Reshaping a minibinder for an HTH crp-type domain

The starting design is a 68-residue helical minibinder, set against an HTH crp-type domain-containing protein.

Target sequence: MEKSMLLEIVGDSIENRVIDFLIEGVGIDYTKKDIADNSGISRPTLYKIFPKLVKQNIIKTTRTIGRVQLYSINTENEKVKALLKLEEFLIKKSFEEIEIKPRLKI

Starting binder: QEEFYEKFAKALLKYSYRRRKRFLEYAEKKIEEMIKKSGASAELRSMLEVIRAFKKEVEEQEEKEKAQ

Predicted starting complex, target first:
């Protein structure tokens, strides 16, 4: 997966890859398997860092389907709110940069 | 029109399909604001149609993911 503009700014760490994916999918919940697969990290690596992200309230539990717990980004967390604002800004700049050049028509 | 479409499509390709939805919503909002402010020119209508077509495609992809 190509590195997002958000990830380029905040740094490409294992934790930030997970956060970047969950911000991409804000409003959607995922299994740990989905998170690892889409973040491009191994499940053992995810399992090492995941408890910290939940304890920090960056990731929240949502629901359980059968034996499987689902998770999402926690939009109430202040760090997450700041990252969402940065993403919004980057999207805005991306659109503004494709403004059509004035044509030389006389 | 062709230049806008090409540049717009290139910008979309930098995003995963989920982020494309946010980009498209912002683009749609900005064109709609321009129409409200200065009226709907043929150029603005064409841009809006392009944006809405991409938005529909992204929404269809999102529905497929949720159904899994």
């Amino acid at each position: 997966m190509e590195k997002s503009m958000l990830l380029e700014i905040v740094g490409d760490s294992i934790e930030n890859r997970v956060i970047d994916f969950l911000i991409e999918g804000v409003g959607i919940d995922y299994t740990k398997k989905d998170i690892a697969d889409n973040s491009g990290i191994s499940r053992p690596t995810l399992y090492k860092i995941f408890p910290k992200l939940v304890k920090q309230n960056i990731i929240k539990t949502t629901r359980t389907i059968g034996r499987v717990q689902l998770y999402s980004i926690n939009t109430e967390n202040e760090k997450v709110k700041a990252l969402l604002k940065l993403e919004e800004f980057l999207i805005k700049k991306s659109f503004e940069e494709i403004e059509i050049k004035p044509r030389l028509k006389i | 029109q062709e230049e806008f479409y090409e540049k717009f499509a290139k910008a979309l390709l930098k995003y995963s399909y989920r982020r494309r939805k946010r980009f498209l919503e912002y683009a749609e909002k900005k064109i709609e604001e321009m129409i409200k402010k200065s009226g709907a020119s043929a150029e603005l209508r064409s841009m809006l149609e392009v944006i809405r077509a991409f938005k529909k495609e992204v929404e269809e992809q999102e529905e497929k993911e949720k159904a899994q």

Helix 2 of the binder supplies most of the contact. Its F23, Y26, A27 and K30 gather around the target's F95, while R19 and R22 reach an acidic patch formed by the target's D20, E24 and E87. From helix 1, F4, K7 and F8 meet the target's F95, I98 and I100.

Nothing here was measured in a lab: the structures are computed, and each effect is judged from how a model rates the interface. Every trial mutates the binder and is compared with the parent, the best design so far.

Trial 1. What does Y26P+E43K do, in helices 2 and 3? Prediction: the pair is harmful. Y26 rests against the target's K92 and F95, whereas E43 has no regular partner. The model cannot place the variant reliably. Proline removes the aromatic ring and tends to disrupt helices, making it the likelier cause, though it is not tested alone.

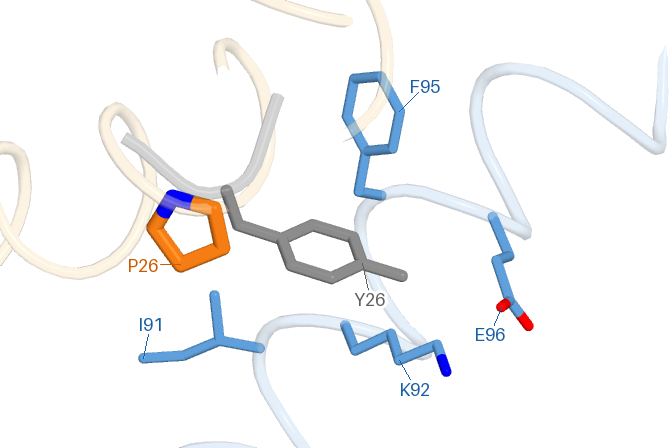
Y26P near the target's I91, K92, F95 and E96, with the old side chain gray, the new one orange and target residues blue. Each close-up shows one of several predicted models, with close polar atoms joined by dashes; the discussion ignores those that don't recur across predictions.

Trial 2. How does F8Y+S16E+R18N+R19K fare? Prediction: it comes out behind, with no dependable docking arrangement. In the parent, F8 touches the target's F95 and I98, and S16, R18 and R19 all engage its E24. A glutamate at 16 could repel E24, and lysine offers fewer hydrogen bonds than arginine, but the four effects cannot be separated.

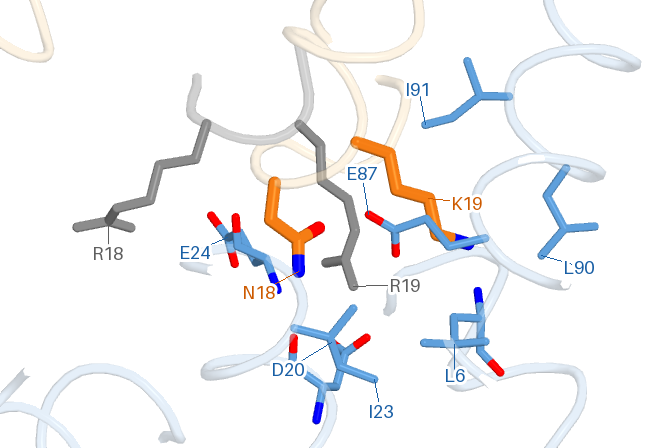
R19K and R18N, overlaid on the parent's pose, near the target's D20, E24 and E87.

Trial 3. What about K7W+R18Q? Prediction: the combination is harmful. K7 lies against the target's I98, and R18 against its E24 and I28. The variant trades two positive charges for a bulky ring and a neutral amide. Its placement is uncertain, so there are no trustworthy new contacts to explain the result.

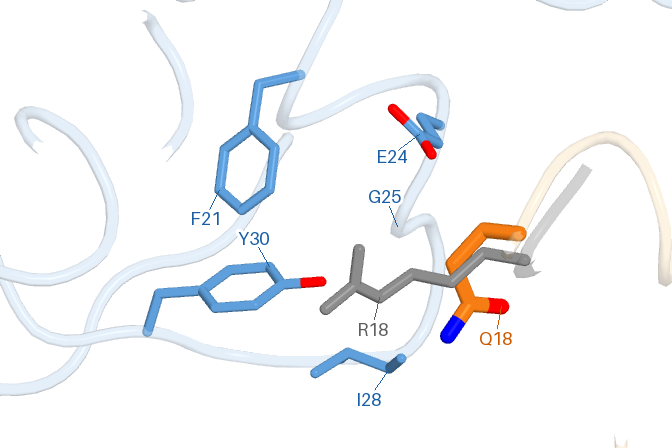
R18Q beside the target's E24, G25 and I28.

Trial 4. Where does F8M+R19W+F23Y+Y26F land? Prediction: behind the parent, without a settled position on the target. Tryptophan cannot form R19's salt bridges to the target's D20, E24 and E87, and F23Y brings a hydroxyl to a largely nonpolar contact with I91, S94 and F95. Either could cost something, as could the changes to the two other rings touching F95.

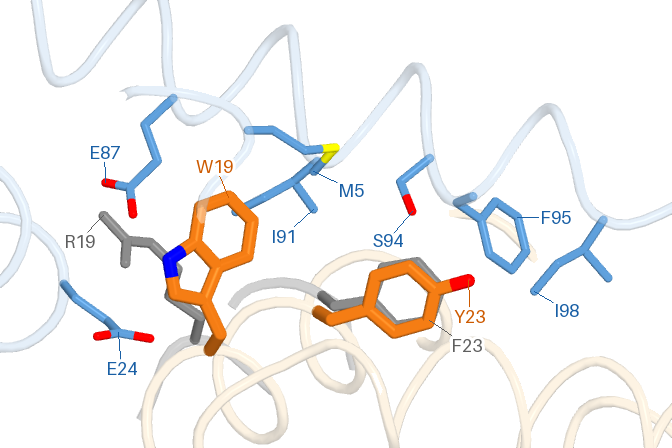
R19W and F23Y among the target's E24, E87, I91, S94 and F95.

Trial 5. What happens with F8V alone, in helix 1? Prediction: it comes out far ahead. F8 contacts the target's F95 and I98, while the smaller valine only grazes I98. The binder's F4 now meets F95 instead of I100, and R22 loses its hydrogen bond to the backbone of the target's I23. Removing the ring may let helix 1 settle more comfortably. This becomes the parent.

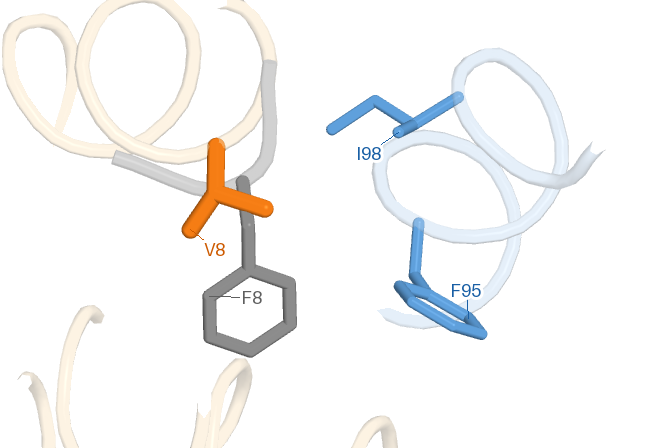
F8V next to the target's F95 and I98.

Trial 6. What is the effect of E3G+M34R? Prediction: the pair is helpful. M34, in helix 2, only brushes the target's E99, but arginine forms a salt bridge with it. Position 3 has no consistent contact before or after. The new charge pair is the visible explanation, although removing E3 may also contribute. Both mutations are kept.

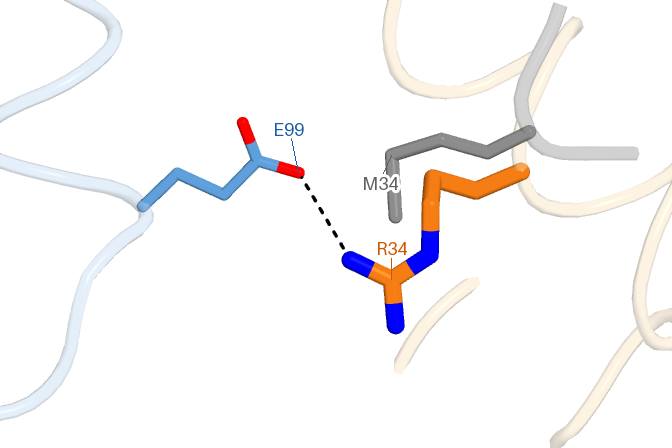
M34R and the target's E99.

Trial 7. How does Q1S+K7D+S16G+K30R compare? Prediction: it comes out ahead. D7 keeps the contact with the target's I98 and adds salt bridges to K101 and R103, which lysine would tend to repel. R30 stays against F95 and pairs with the target's E96 and E99. G16 hydrogen-bonds to E24 through its backbone, and position 1 remains unengaged. Better charge matching plausibly explains the gain, and all four mutations carry forward.

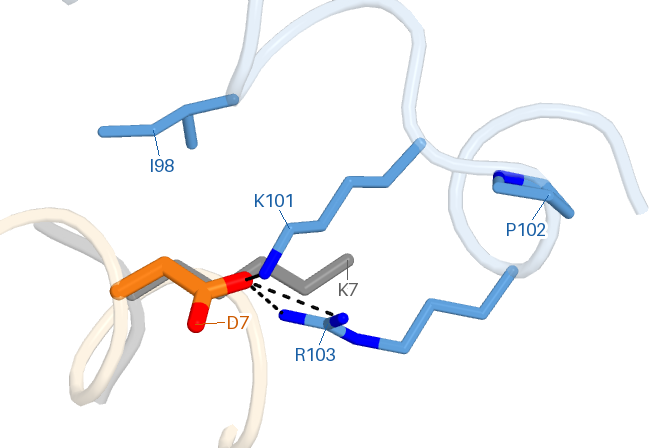
K7D near the target's I98, K101 and R103.

Trial 8. What does D7E+Y15M+R20Q+E43D change? Prediction: the set is harmless, about level with the parent. E7 keeps the bridge to the target's K101 but not to R103. In the loop, methionine gives up Y15's hydrogen bond to the target's S94 and only skims M5. Q20 and D43 have no regular partners. These losses seem affordable together, but the parent stays.

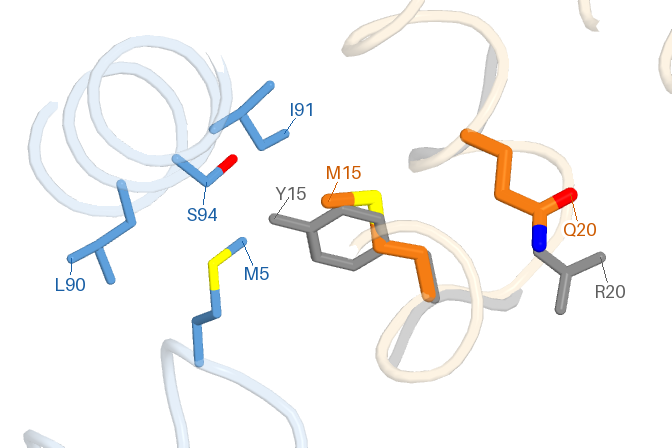
Y15M and R20Q, with the target's M5, L90, I91 and S94.

Trial 9. What follows from L13F+K14F, in helix 1? Prediction: the pair is very harmful, and the model finds no convincing fit. L13 only grazes the target's E2, whereas K14 forms a salt bridge with its E8. Phenylalanine cannot replace that charge, which points toward position 14 without isolating it.

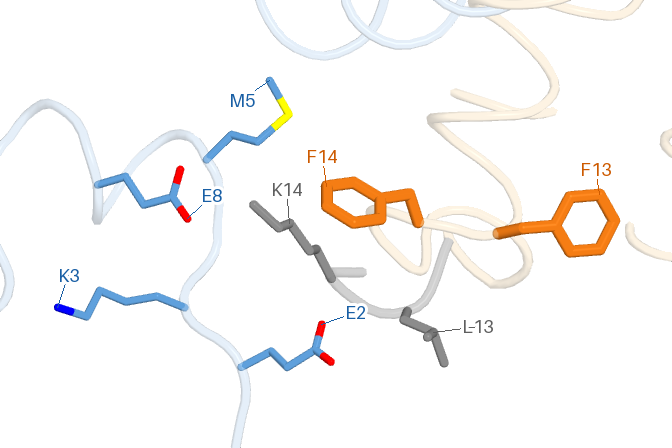
K14F and L13F, superimposed on the parent's pose, near the target's E2, M5 and E8.

Trial 10. How does Y15M+R18Q do? Prediction: it is helpful. M15 exchanges tyrosine's hydrogen bond to the target's S94 for light contact with M1, M5, E24 and S94. Q18 lies against E24 and I28 as arginine did, and R19 loses a hydrogen bond to the backbone of the target's D20. The contacts do not explain the gain. Both mutations appeared in earlier sets that brought no improvement, so context evidently matters. The pair joins the parent.

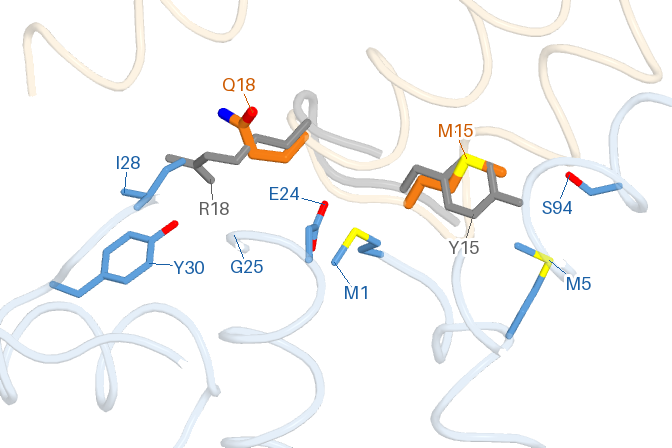
Y15M and R18Q among the target's M1, M5, E24, I28 and S94.

Trial 11. What does K14E do by itself? Prediction: it falls far behind. The salt bridge to the target's E8 disappears, and glutamate makes only faint contact with E2. Farther away, the binder's G3 and F4 lose touch with the target's R103. An acid facing these acidic residues probably unsettles helix 1, and this single mutation gives direct evidence that position 14 matters.

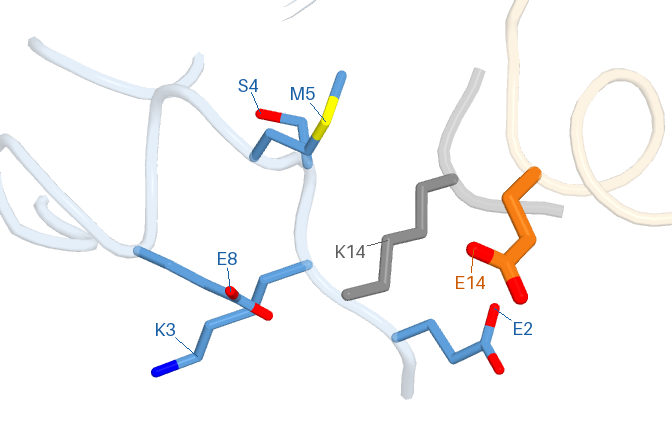
K14E near the target's E2, M5 and E8.

Trial 12. What comes of V8T+K14H+R22L+R34H? Prediction: the set is strongly harmful. H14 loses the target's E8. L22 touches E88 and I91 but gives up arginine's bridge to E87 and hydrogen bond to the E24 backbone. H34 holds E99 by a hydrogen bond instead of a salt bridge, and T8 has little contact with I98. The loss of positive charge along an acidic surface is a plausible shared cause.

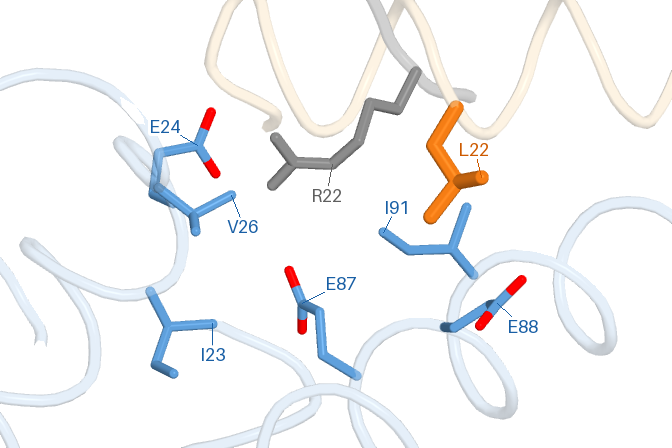
R22L near the target's E24, E87, E88 and I91.

Trial 13. What about G3Y+L13K? Prediction: it is harmless, with no real gain. Y3 leans on the target's R103 and L104 in place of glycine's backbone hydrogen bond to R103, while F4 loses contact with R103. K13 preserves the backbone hydrogen bond to the target's E2, an interaction that needs no particular side chain. The parent is unchanged.

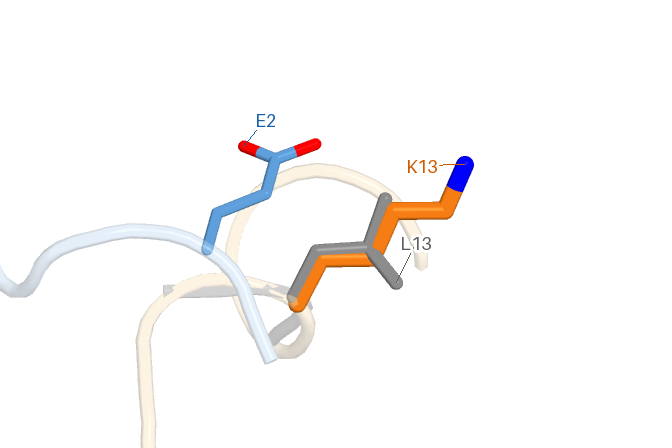
L13K beside the target's E2.

Trial 14. How does G3A+F4V+R19M+R22A turn out? Prediction: far behind, with no reliable placement. F4 spans the target's F95, I98 and R103, a reach valine lacks. Methionine and alanine cannot reproduce the salt bridges of R19 and R22 to the acidic patch. With G3 also changed, no single mutation can be blamed.

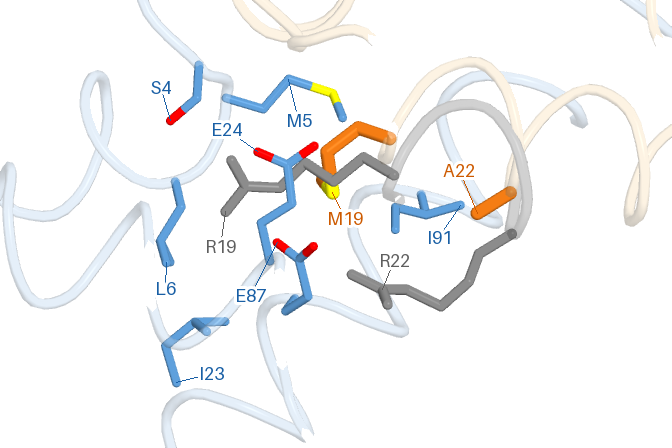
R19M and R22A, laid over the parent's pose, near the target's I23, E24, E87 and I91.

Trial 15. What happens with L13A? Prediction: it is harmless and leaves the parent in place. Alanine loses the backbone hydrogen bond to the target's E2 and only brushes that residue. Elsewhere, R30 gains a bridge to the target's E96 and Y17 loses a hydrogen bond to E24. The leucine appears to contribute little.

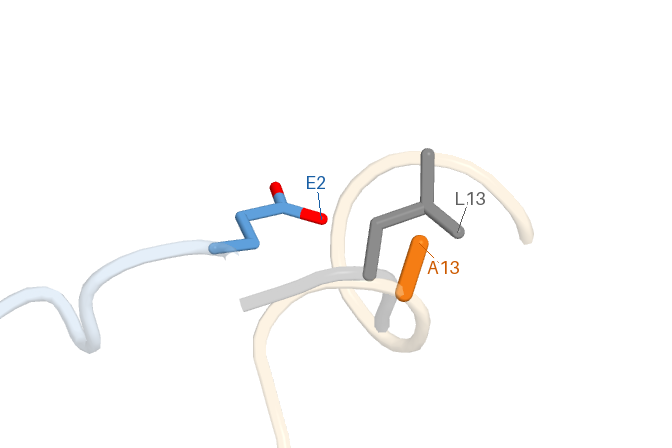
L13A beside the target's E2.

Trial 16. And L13F on its own? Prediction: it comes out level, so the parent stands. Phenylalanine makes no lasting contact with the target, again suggesting that the link to E2 is dispensable. This strengthens the case that K14F drove the drop in trial 9, although that trial had a different parent.

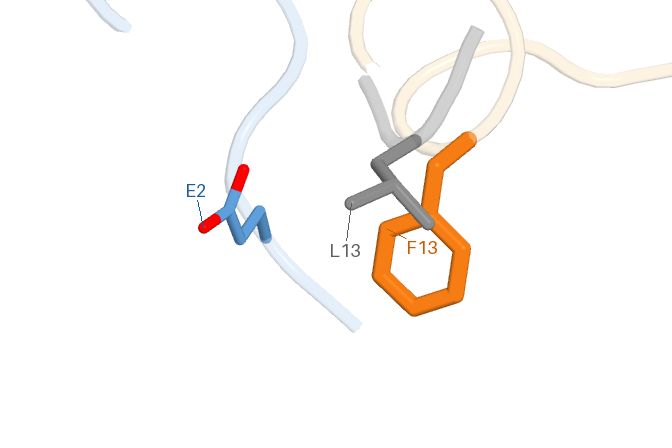
L13F and the target's E2.

Trial 17. What is the result of L13K+Y26N? Prediction: the pair is very harmful. Y26 covers the target's K92, F95 and E96 and hydrogen-bonds to E96, but asparagine reaches only K92. K13 loses E2, and helix 1 sheds contacts with the target's K101 and R103. Since L13K was tolerated in trial 13, the missing tyrosine is the likelier cause.

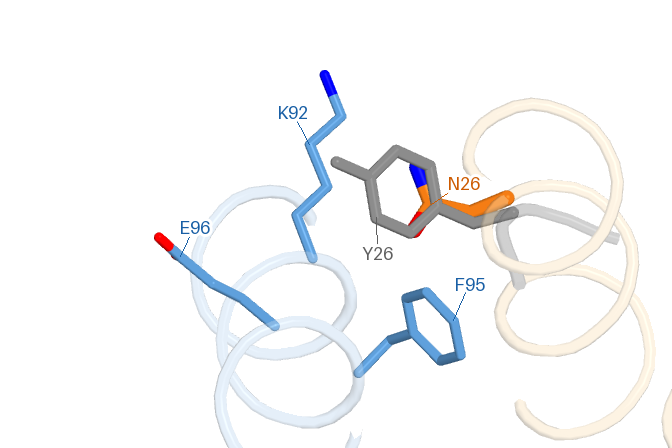
Y26N facing the target's K92, F95 and E96.

Trial 18. What does E43D+R45L do, in helix 3? Prediction: it is harmless and does not displace the parent. E43 only skims the target's R103, and neither D43 nor either residue at 45 has a steady partner. G3's hydrogen bond to R103 disappears at no evident cost. These positions seem peripheral.

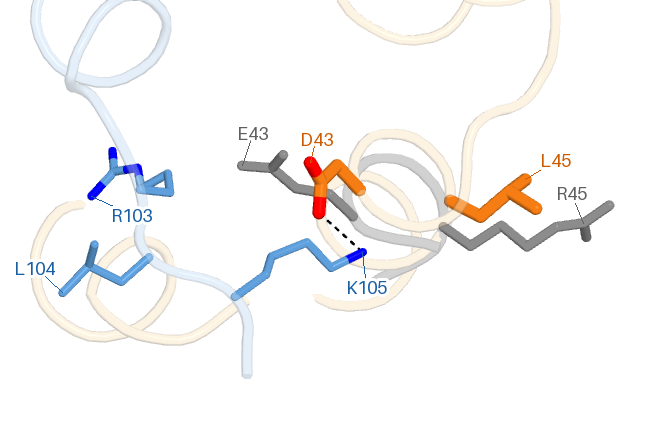
E43D and R45L, with the target's R103, L104 and K105.

The best design overall comes from trial 10 and carries Q1S+E3G+K7D+F8V+Y15M+S16G+R18Q+K30R+M34R. It comes out far ahead of the start in the prediction, and the model is confident in its interface.

Final binder: SEGFYEDVAKALLKMGYQRRKRFLEYAEKRIEERIKKSGASAELRSMLEVIRAFKKEVEEQEEKEKAQ

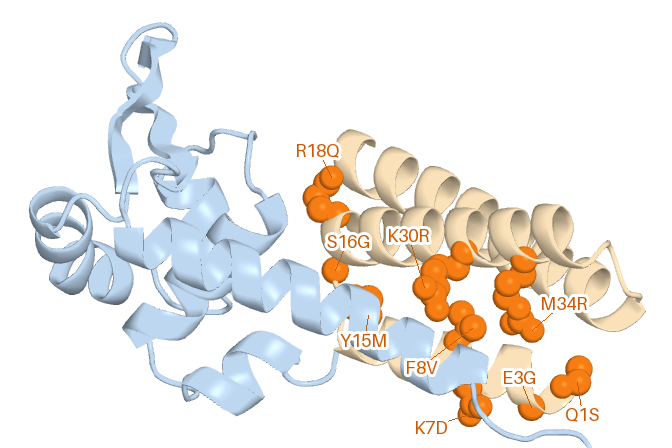
The final complex, with the target pale blue, the binder pale orange and side chains that differ from the start as orange spheres.

So what does this target want? The predictions favor nonpolar cover for its I91, F95 and I98, supplied by the binder's aromatic F4, F23 and Y26, with A27 and I31 alongside. At position 8, a small valine does much better than phenylalanine.

Around that core, they favor matched charges: K14 for the target's E8, R19 for D20, E24 and E87, R22 for E87, R30 and R34 for E99, and an acid at 7 for K101 and R103. Only positions 8 and 14 show large effects from single mutations, so the other preferences rest on contacts and combined changes. The predictions also accept glycine at 3 and 16, methionine at 15 and glutamine at 18, and leave room to vary 13, 43 and 45.

Above all, they argue against an acid at 14. More tentatively, they discourage other replacements of K14, removing the arginines at 19 and 22, shrinking F4, and putting proline or a small polar residue in place of Y26.